# An antibody at a lysine-bearing loop of holo-[acyl-carrier-protein] synthase

A lysine, flanked by a tyrosine and an aspartate, marked the site on Gemella holo-[acyl-carrier-protein] synthase where an antibody Fv was modelled. All structures and binding outcomes described here were computed rather than measured.

Target sequence: MIYGIGCDIVDIHRFEKYVDDKKRLEKLYTENELNEFYKITNHRRKMEFLAGRFAVKEATSKALGVGISKDFSFHDVEVKKDYRGKPYIEYKDFITHLTISHTDTTVVAFVILEKGDTNNDY

Starting antibody: VH: QVQLVQSGAEVKKPGASVKVSCKASGYGFLVSNIHWVRQAPGQGLEWMGRIDTLIDSQKYAPRLQDRVTMTRDTSTSTVYMELSSLRSEDTAVYYCARQMGNTPDYWGQGTTVTVSS VL: DVVMTQSPLSLPVTLGQPASISCKSSQSLVNKRGMIRLNWFQQRPGQSPRRLIYEASTRSSGVPDRFSGSGSGTDFTLKISRVEAEDVGVYYCMQSLRYPLTFGQGTRLEIK

Folding the sequences together gives this model.
Amino acid sequence: MIYGIGCDIVDIHRFEKYVDDKKRLEKLYTENELNEFYKITNHRRKMEFLAGRFAVKEATSKALGVGISKDFSFHDVEVKKDYRGKPYIEYKDFITHLTISHTDTTVVAFVILEKGDTNNDY
Amino acid sequence: QVQLVQSGAEVKKPGASVKVSCKASGYGFLVSNIHWVRQAPGQGLEWMGRIDTLIDSQKYAPRLQDRVTMTRDTSTSTVYMELSSLRSEDTAVYYCARQMGNTPDYWGQGTTVTVSS
Amino acid sequence: DVVMTQSPLSLPVTLGQPASISCKSSQSLVNKRGMIRLNWFQQRPGQSPRRLIYEASTRSSGVPDRFSGSGSGTDFTLKISRVEAEDVGVYYCMQSLRYPLTFGQGTRLEIK
Repeated sequence: MIYGIGCDIVDIHRFEKYVDDKKRLEKLYTENELNEFYKITNHRRKMEFLAGRFAVKEATSKALGVGISKDFSFHDVEVKKDYRGKPYIEYKDFITHLTISHTDTTVVAFVILEKGDTNNDY
Repeated sequence: QVQLVQSGAEVKKPGASVKVSCKASGYGFLVSNIHWVRQAPGQGLEWMGRIDTLIDSQKYAPRLQDRVTMTRDTSTSTVYMELSSLRSEDTAVYYCARQMGNTPDYWGQGTTVTVSS
Repeated sequence: DVVMTQSPLSLPVTLGQPASISCKSSQSLVNKRGMIRLNWFQQRPGQSPRRLIYEASTRSSGVPDRFSGSGSGTDFTLKISRVEAEDVGVYYCMQSLRYPLTFGQGTRLEIK
């Protein structure tokens, strides 16, 4: 059963001012996400990374049907990579699906949350 | 900022019920599951169950499922755990804990429940 | 149920020396995505538990880097590279792969 679907579109250039703003990054991204981010040396790839993870977090909020505020924060969702380098999220007992695509200027993320047997390992 | 504030200590007789509250603040109440874990005096941790505060669904430890009930009140951002048919073995500190990712990360202060005749 | 077994149950350590705690599970803790559902908690005397490590090796925010976790499958280790006085307490491993969630027995770390 699909519980919800979310999509978000983000302008990559929006993140140019955030790349060196440690305080702002710590507000929006988890420590583990930032550890991965700090390994990136190319400036454009840094902006793509930030925009992509931001888009996933926004799309997840939309799939849940909750607003960003005290009810949902960007730290409530952590974007991870599997052994193949593919991004994914894990959230509660949902079966999660996500994809990220980008152009030179824009990132889009899609998130689908499914209600399965209510255990994320089935 | 994240706070889970539990109700005060309780003394109960065998056969009674106890209802412990856990008020959440500093994060989105509906976003995270709440777990209940208990610890008998001098003993380890025992998971009792969890409630999904968004969809109002529960998973209970099989050992306790006949006696435990977890509920939530979204208007007050509060979760309740009720344990019925109390026994002396139920004497413990009861913790609520917020789930981050797939595990509890932030725990309430604990509520001591003493069951004695 | 997944049974979690810790050793040692009591661990006296000299300040500044390393400590190592073993945790074994009765079944593999690897999920369908290859992630390891083993977690470590610290409970200082008179306090609520706090999460130290999740996914076997990832430190929670604010946890000093002298704490490290390792292992895969069924065998896991928590290490403290240099024990400090504030590290006194009981350490629990916990599996989060299958309900019911289950803890190890706990390892009491003390300064000798």

Antibody residues carry H: for the heavy chain or L: for the light chain, and target residues have no prefix. Numbering is sequential along each chain.

At the start, that lysine, K92, formed a salt bridge with H:D52 and lay against H:N33. Nearby, D93 paired with H:R50, E90 with L:R37, and K80 with L:E55.

## The light chain at Y88 and E90

The predicted effect of L:R37Y/L:E55K on binding was neutral, so the starting design stayed. L:Y37 replaced a salt bridge to E90 with a hydrogen bond and touched N120. L:K55 paired with E90 but faced the like charge of K80, reversing the glutamate's situation. Gains and losses may have cancelled.

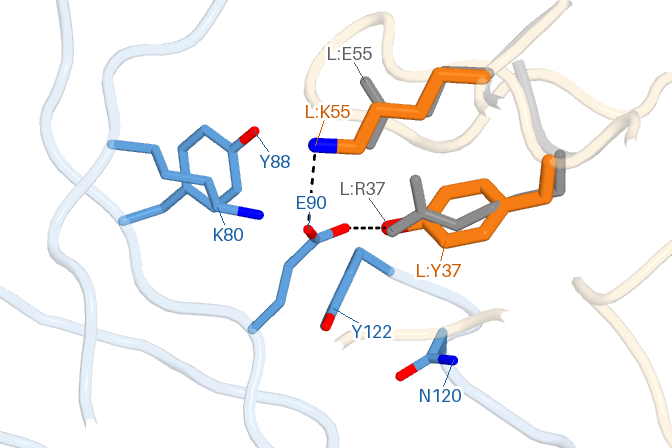
L:R37Y/L:E55K near K80, E90 and N120, with old side chains in gray overlaid on the new pose, new ones in orange and target residues in blue. These views use one predicted model apiece and draw its polar contacts as dashes; the description keeps to bonds found in a majority of the models.

Judged against the starting design, L:M35R/L:R98K improved predicted binding and was carried forward. In CDR-L1, L:R35 kept methionine's contact with Y88 and added a salt bridge to E90, while L:K98 made no lasting contact. Arginine's long stem and charged tip plausibly suited an aromatic ring beside an acid, although neither change was tested alone.

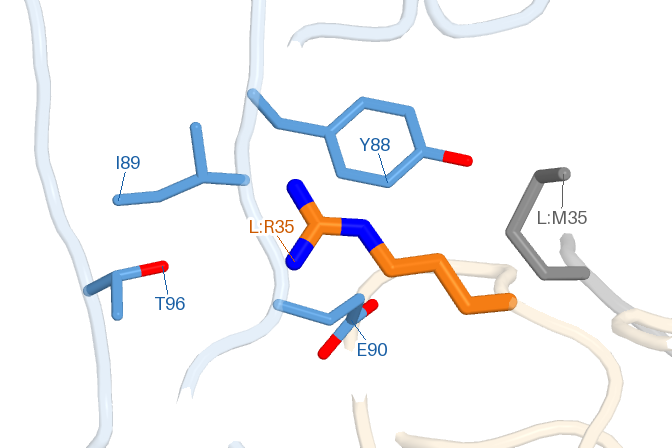
L:M35R beside Y88, E90 and T96.

## Around K92 and along the light-chain rim

The H:N33D/L:Y54F/L:E55D design was modelled as a far weaker binder and was dropped. It could not be placed reliably, leaving only the old contacts as clues. L:F54 lacked the hydroxyl that had bonded to N32 and E78, L:D55 offered less reach toward K80 and Y88, and H:D33 put a charge where a neutral amide had met K92.

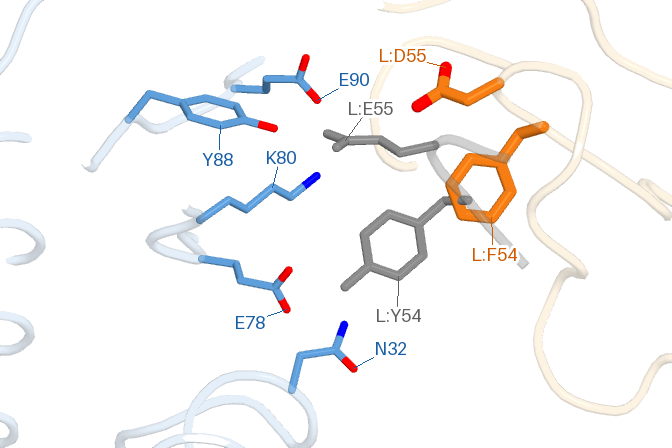
L:Y54F/L:E55D with N32, E78, K80 and Y88.

The computed effect of H:N33W/L:R37N/L:S61H was strongly detrimental, and the changes were discarded. No dependable complex emerged. Tryptophan may have crowded K92, while the other changes removed the arginine paired with E90 and the serine bonded to E31.

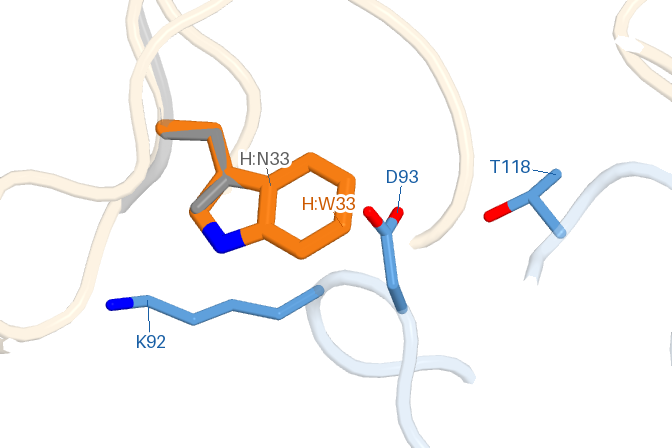
H:N33W laid onto the earlier pose, near K92 and D93.

Compared with the best design so far, H:T53G/L:N31P diminished predicted binding and was not kept. H:T53 had only grazed K92, and L:N31 had rested against D121. Glycine loosens a backbone and proline restricts it, so loop shapes may have changed, but the new placement was too uncertain to tell.

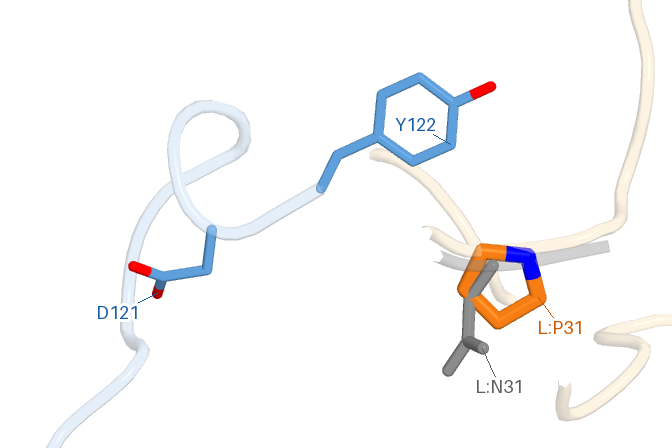
L:N31P near D121 and Y122.

## The heavy chain at D76 and F72

The H:R98N design appeared no different in predicted binding, and the arginine stayed. This CDR-H3 change removed a salt bridge to D76, and the antibody shifted. L:R35 lost Y88 and E90, while H:L54 reached L64 and L:N31 bonded to E90, perhaps in compensation.

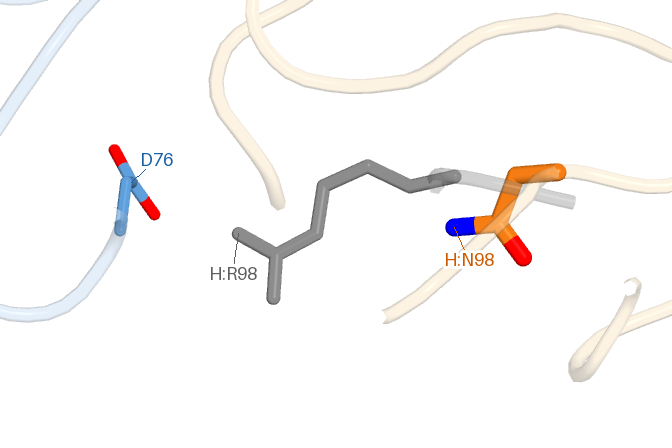
H:R98N beside D76.

The effect of H:V31F/H:I55L/H:G101Q on predicted binding was favorable, and all three were kept. In CDR-H1, valine had touched D76, whereas H:F31 lay against L64, V66, D71 and F72, preserving the backbone hydrogen bond to Y91. H:L55 added F94 to its Y3 contact, and H:Q101 bonded to the H75 backbone. The pose shifted, separating L:R35 from E90. Covering a largely hydrophobic patch with a ring may have helped, but the gain belonged to the whole set.

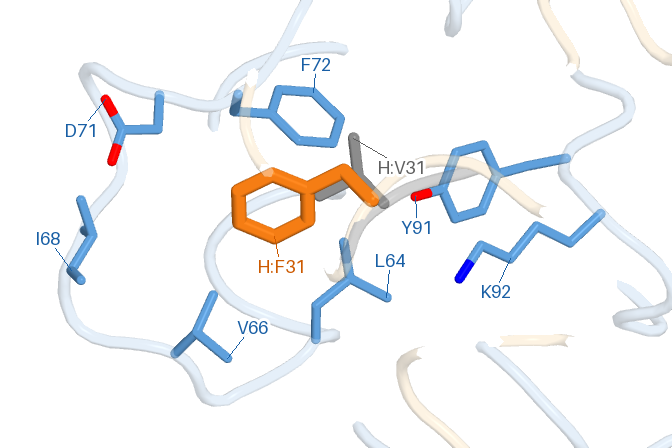
H:V31F among L64, V66, D71, F72 and Y91.

## The charged residues K92, K80 and E90

Against this new best design, H:D52R greatly diminished predicted binding and was rejected. The CDR-H2 aspartate had formed a salt bridge with K92. The variant had no trustworthy placement, but a bulky positive side chain probably turned that attraction into repulsion.

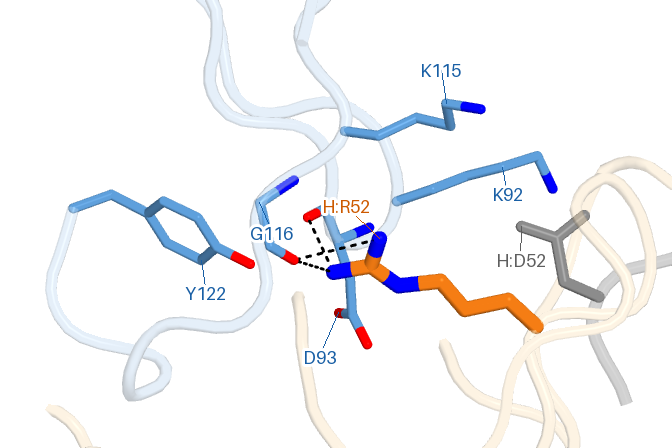
H:D52R near K92, D93 and K115.

Modelled with the target, the L:R35Q design seemed to bind about equally well and was not adopted. In the best design so far, L:R35 lay against the like-charged K80. Glutamine kept that contact without the charge and hydrogen-bonded to Y88, yet these apparently better contacts brought no clear benefit.

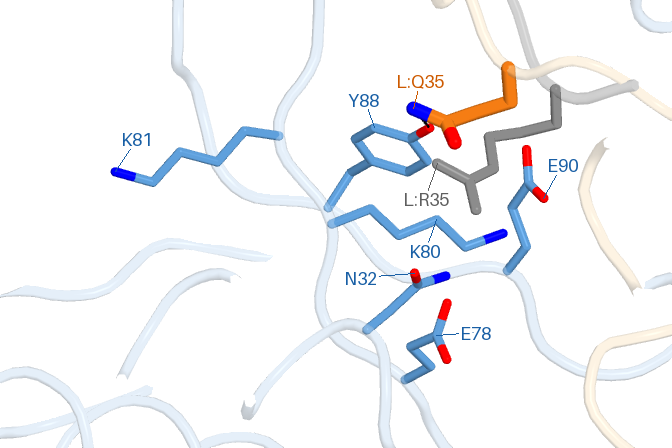
L:R35Q with K80, Y88 and E90.

The computed effect of H:N102Q was favorable, and it was carried forward. Asparagine had only skimmed the target, while glutamine, one methylene longer, rested on E90. Elsewhere in CDR-H3, H:R98 paired with D76, and H:Q99 and H:M100 bonded to the K92 backbone. The extra reach may have seated the whole loop better, outweighing lost contacts such as that between L:N31 and E90.

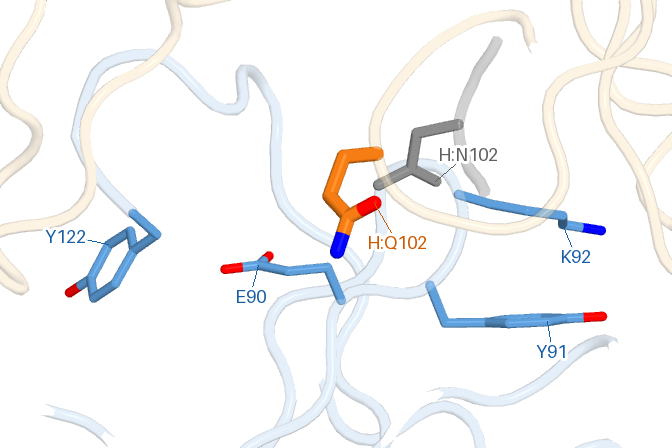
H:N102Q beside E90, Y91 and K92.

## The K92–D93 loop and its flanks

Relative to the best design so far, H:R50K/H:L55S/L:R35V reduced predicted binding and was set aside. H:K50 still paired with D93, but H:S55 lost Y3. L:V35 touched Y88 without the E90 salt bridge that arginine had by then regained. The pose also shifted, so the cost could not be assigned to one change.

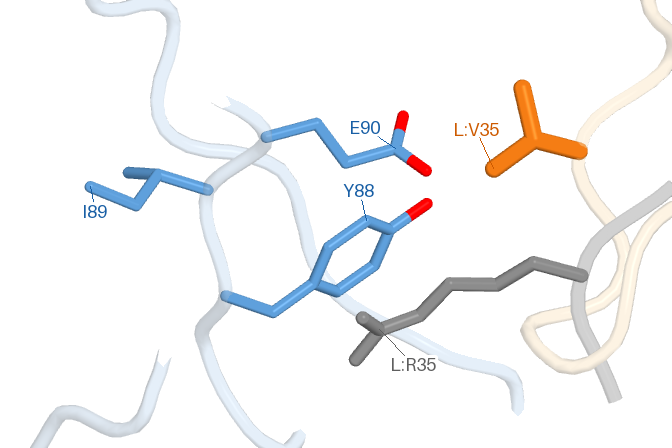
L:R35V beside Y88 and E90.

The H:Q101R/L:K32H design was a much weaker binder in the model and was dropped. H:R101 kept its main-chain bond to K92 but traded a hydrogen bond to the D76 backbone for contact with D76 and E78. L:H32 settled against Y122, which lysine had only brushed. Meanwhile H:R98 lost D76, and H:Q99 and H:M100 lost their bonds to K92, suggesting that CDR-H3 had been disturbed.

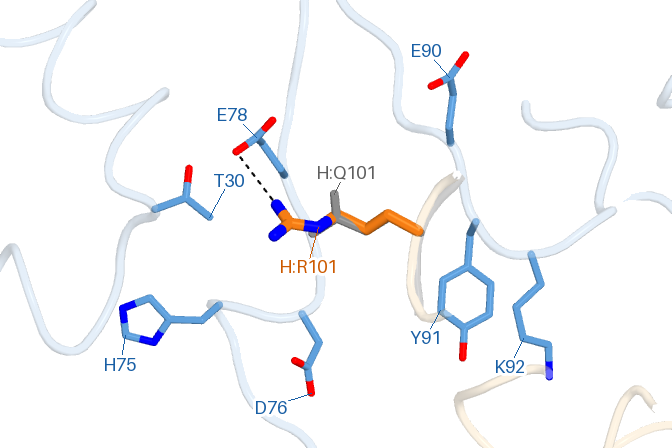
H:Q101R near D76, E78 and K92.

The predicted effect of H:D52S/L:R59Y was severely detrimental, and neither change was retained. The complex could not be modelled with confidence. L:R59 had bonded to N32 through its backbone, which tyrosine could in principle also do, whereas serine could not replace the salt bridge to K92. That loss seemed the likelier cause, in line with H:D52R.

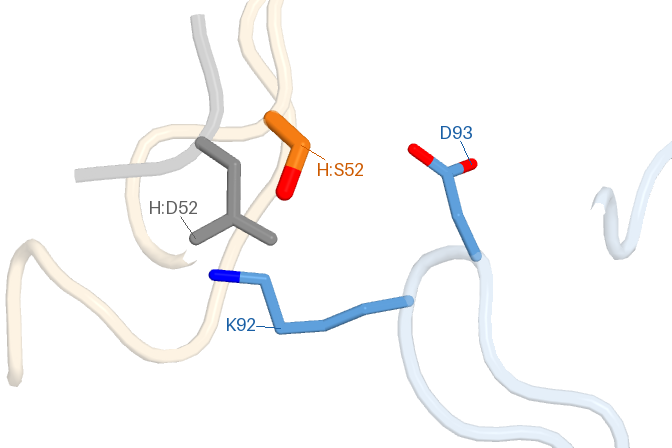
H:D52S beside K92 and D93.

Judged against the best design so far, H:R50F/L:R33L weakened computed binding and was discarded. H:F50 gave up the salt bridge and scarcely reached D93. L:L33 leaned on Y88, whereas arginine had touched Y122 and bonded to the T96 backbone. Losing these polar links may have driven the accompanying shift, in which H:Q99 and H:M100 again lost their bonds to K92.

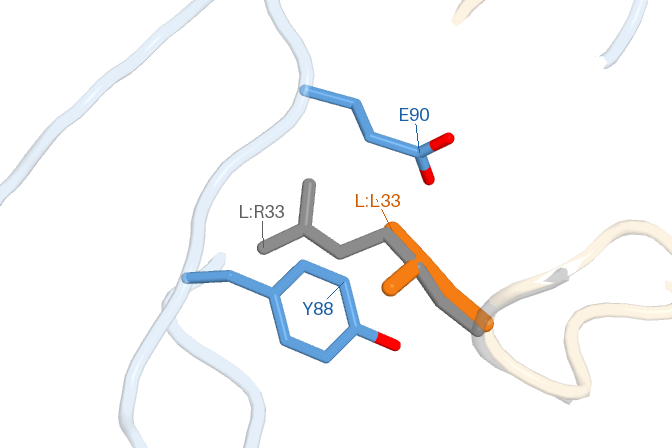
L:R33L near Y88 and E90, with the old antibody laid onto the new pose.

## CDR-L3 at N120 and CDR-H1 at F72

The L:S96N design seemed no different in predicted binding, so serine stayed. Serine had made no consistent contact, while L:N96 formed a backbone hydrogen bond with N120. A bond to this possibly flexible tail of the target may have been worth little.

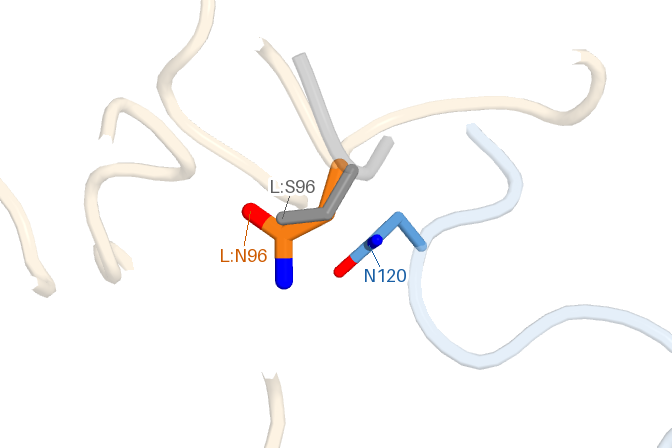
L:S96N beside N120.

The modelled effect of H:F31M/H:N33R was strongly detrimental, and the pair was rejected. No reliable pose was found. Methionine removed the ring that had covered L64, V66 and F72, and arginine brought bulk and positive charge beside K92. Either could have been responsible.

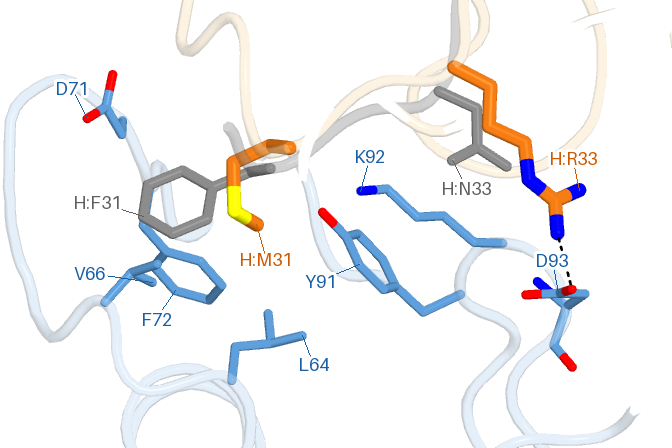
H:F31M/H:N33R with L64, V66, F72 and K92.

## What this target wanted from a binder

The best design overall carried H:V31F/H:I55L/H:G101Q/H:N102Q and L:M35R/L:R98K. It was predicted to bind far better than the start, with moderate confidence in its interface.

Final antibody: VH: QVQLVQSGAEVKKPGASVKVSCKASGYGFLFSNIHWVRQAPGQGLEWMGRIDTLLDSQKYAPRLQDRVTMTRDTSTSTVYMELSSLRSEDTAVYYCARQMQQTPDYWGQGTTVTVSS VL: DVVMTQSPLSLPVTLGQPASISCKSSQSLVNKRGRIRLNWFQQRPGQSPRRLIYEASTRSSGVPDRFSGSGSGTDFTLKISRVEAEDVGVYYCMQSLKYPLTFGQGTRLEIK

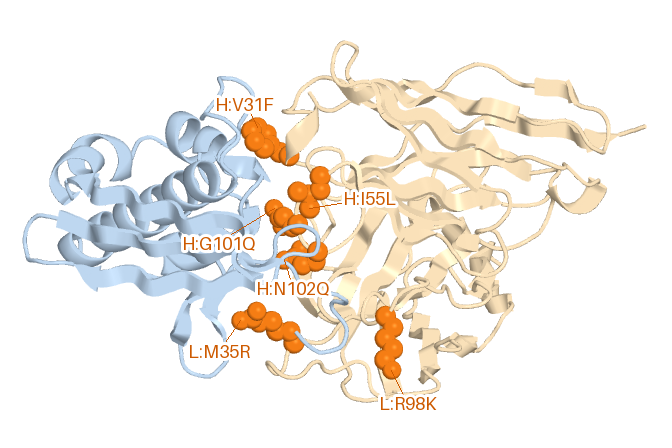
The final complex, with the target in pale blue, the antibody in pale orange and the changed side chains as orange spheres.

The predictions favored complementary charges along the E90–D93 stretch: aspartate at H:52 for K92, a positive side chain at H:50 for D93, and polar or positive partners for E90 at L:35 and L:37. They also favored glutamines at H:101 and H:102, with CDR-H3 hydrogen-bonded to the K92 backbone. Single changes supported the choices at H:52 and H:102 most directly. Grouped changes suggested an aromatic ring at H:31 for the L64, V66 and F72 patch, a hydrophobic side chain at H:55 for Y3, and a small neutral amide at H:33 beside K92.

The predictions argued against removing or reversing the charge at H:52, and against combinations that replaced H:N33 or loosened CDR-H3 from K92. An added hydrogen bond at the rim was not enough by itself to improve predicted binding.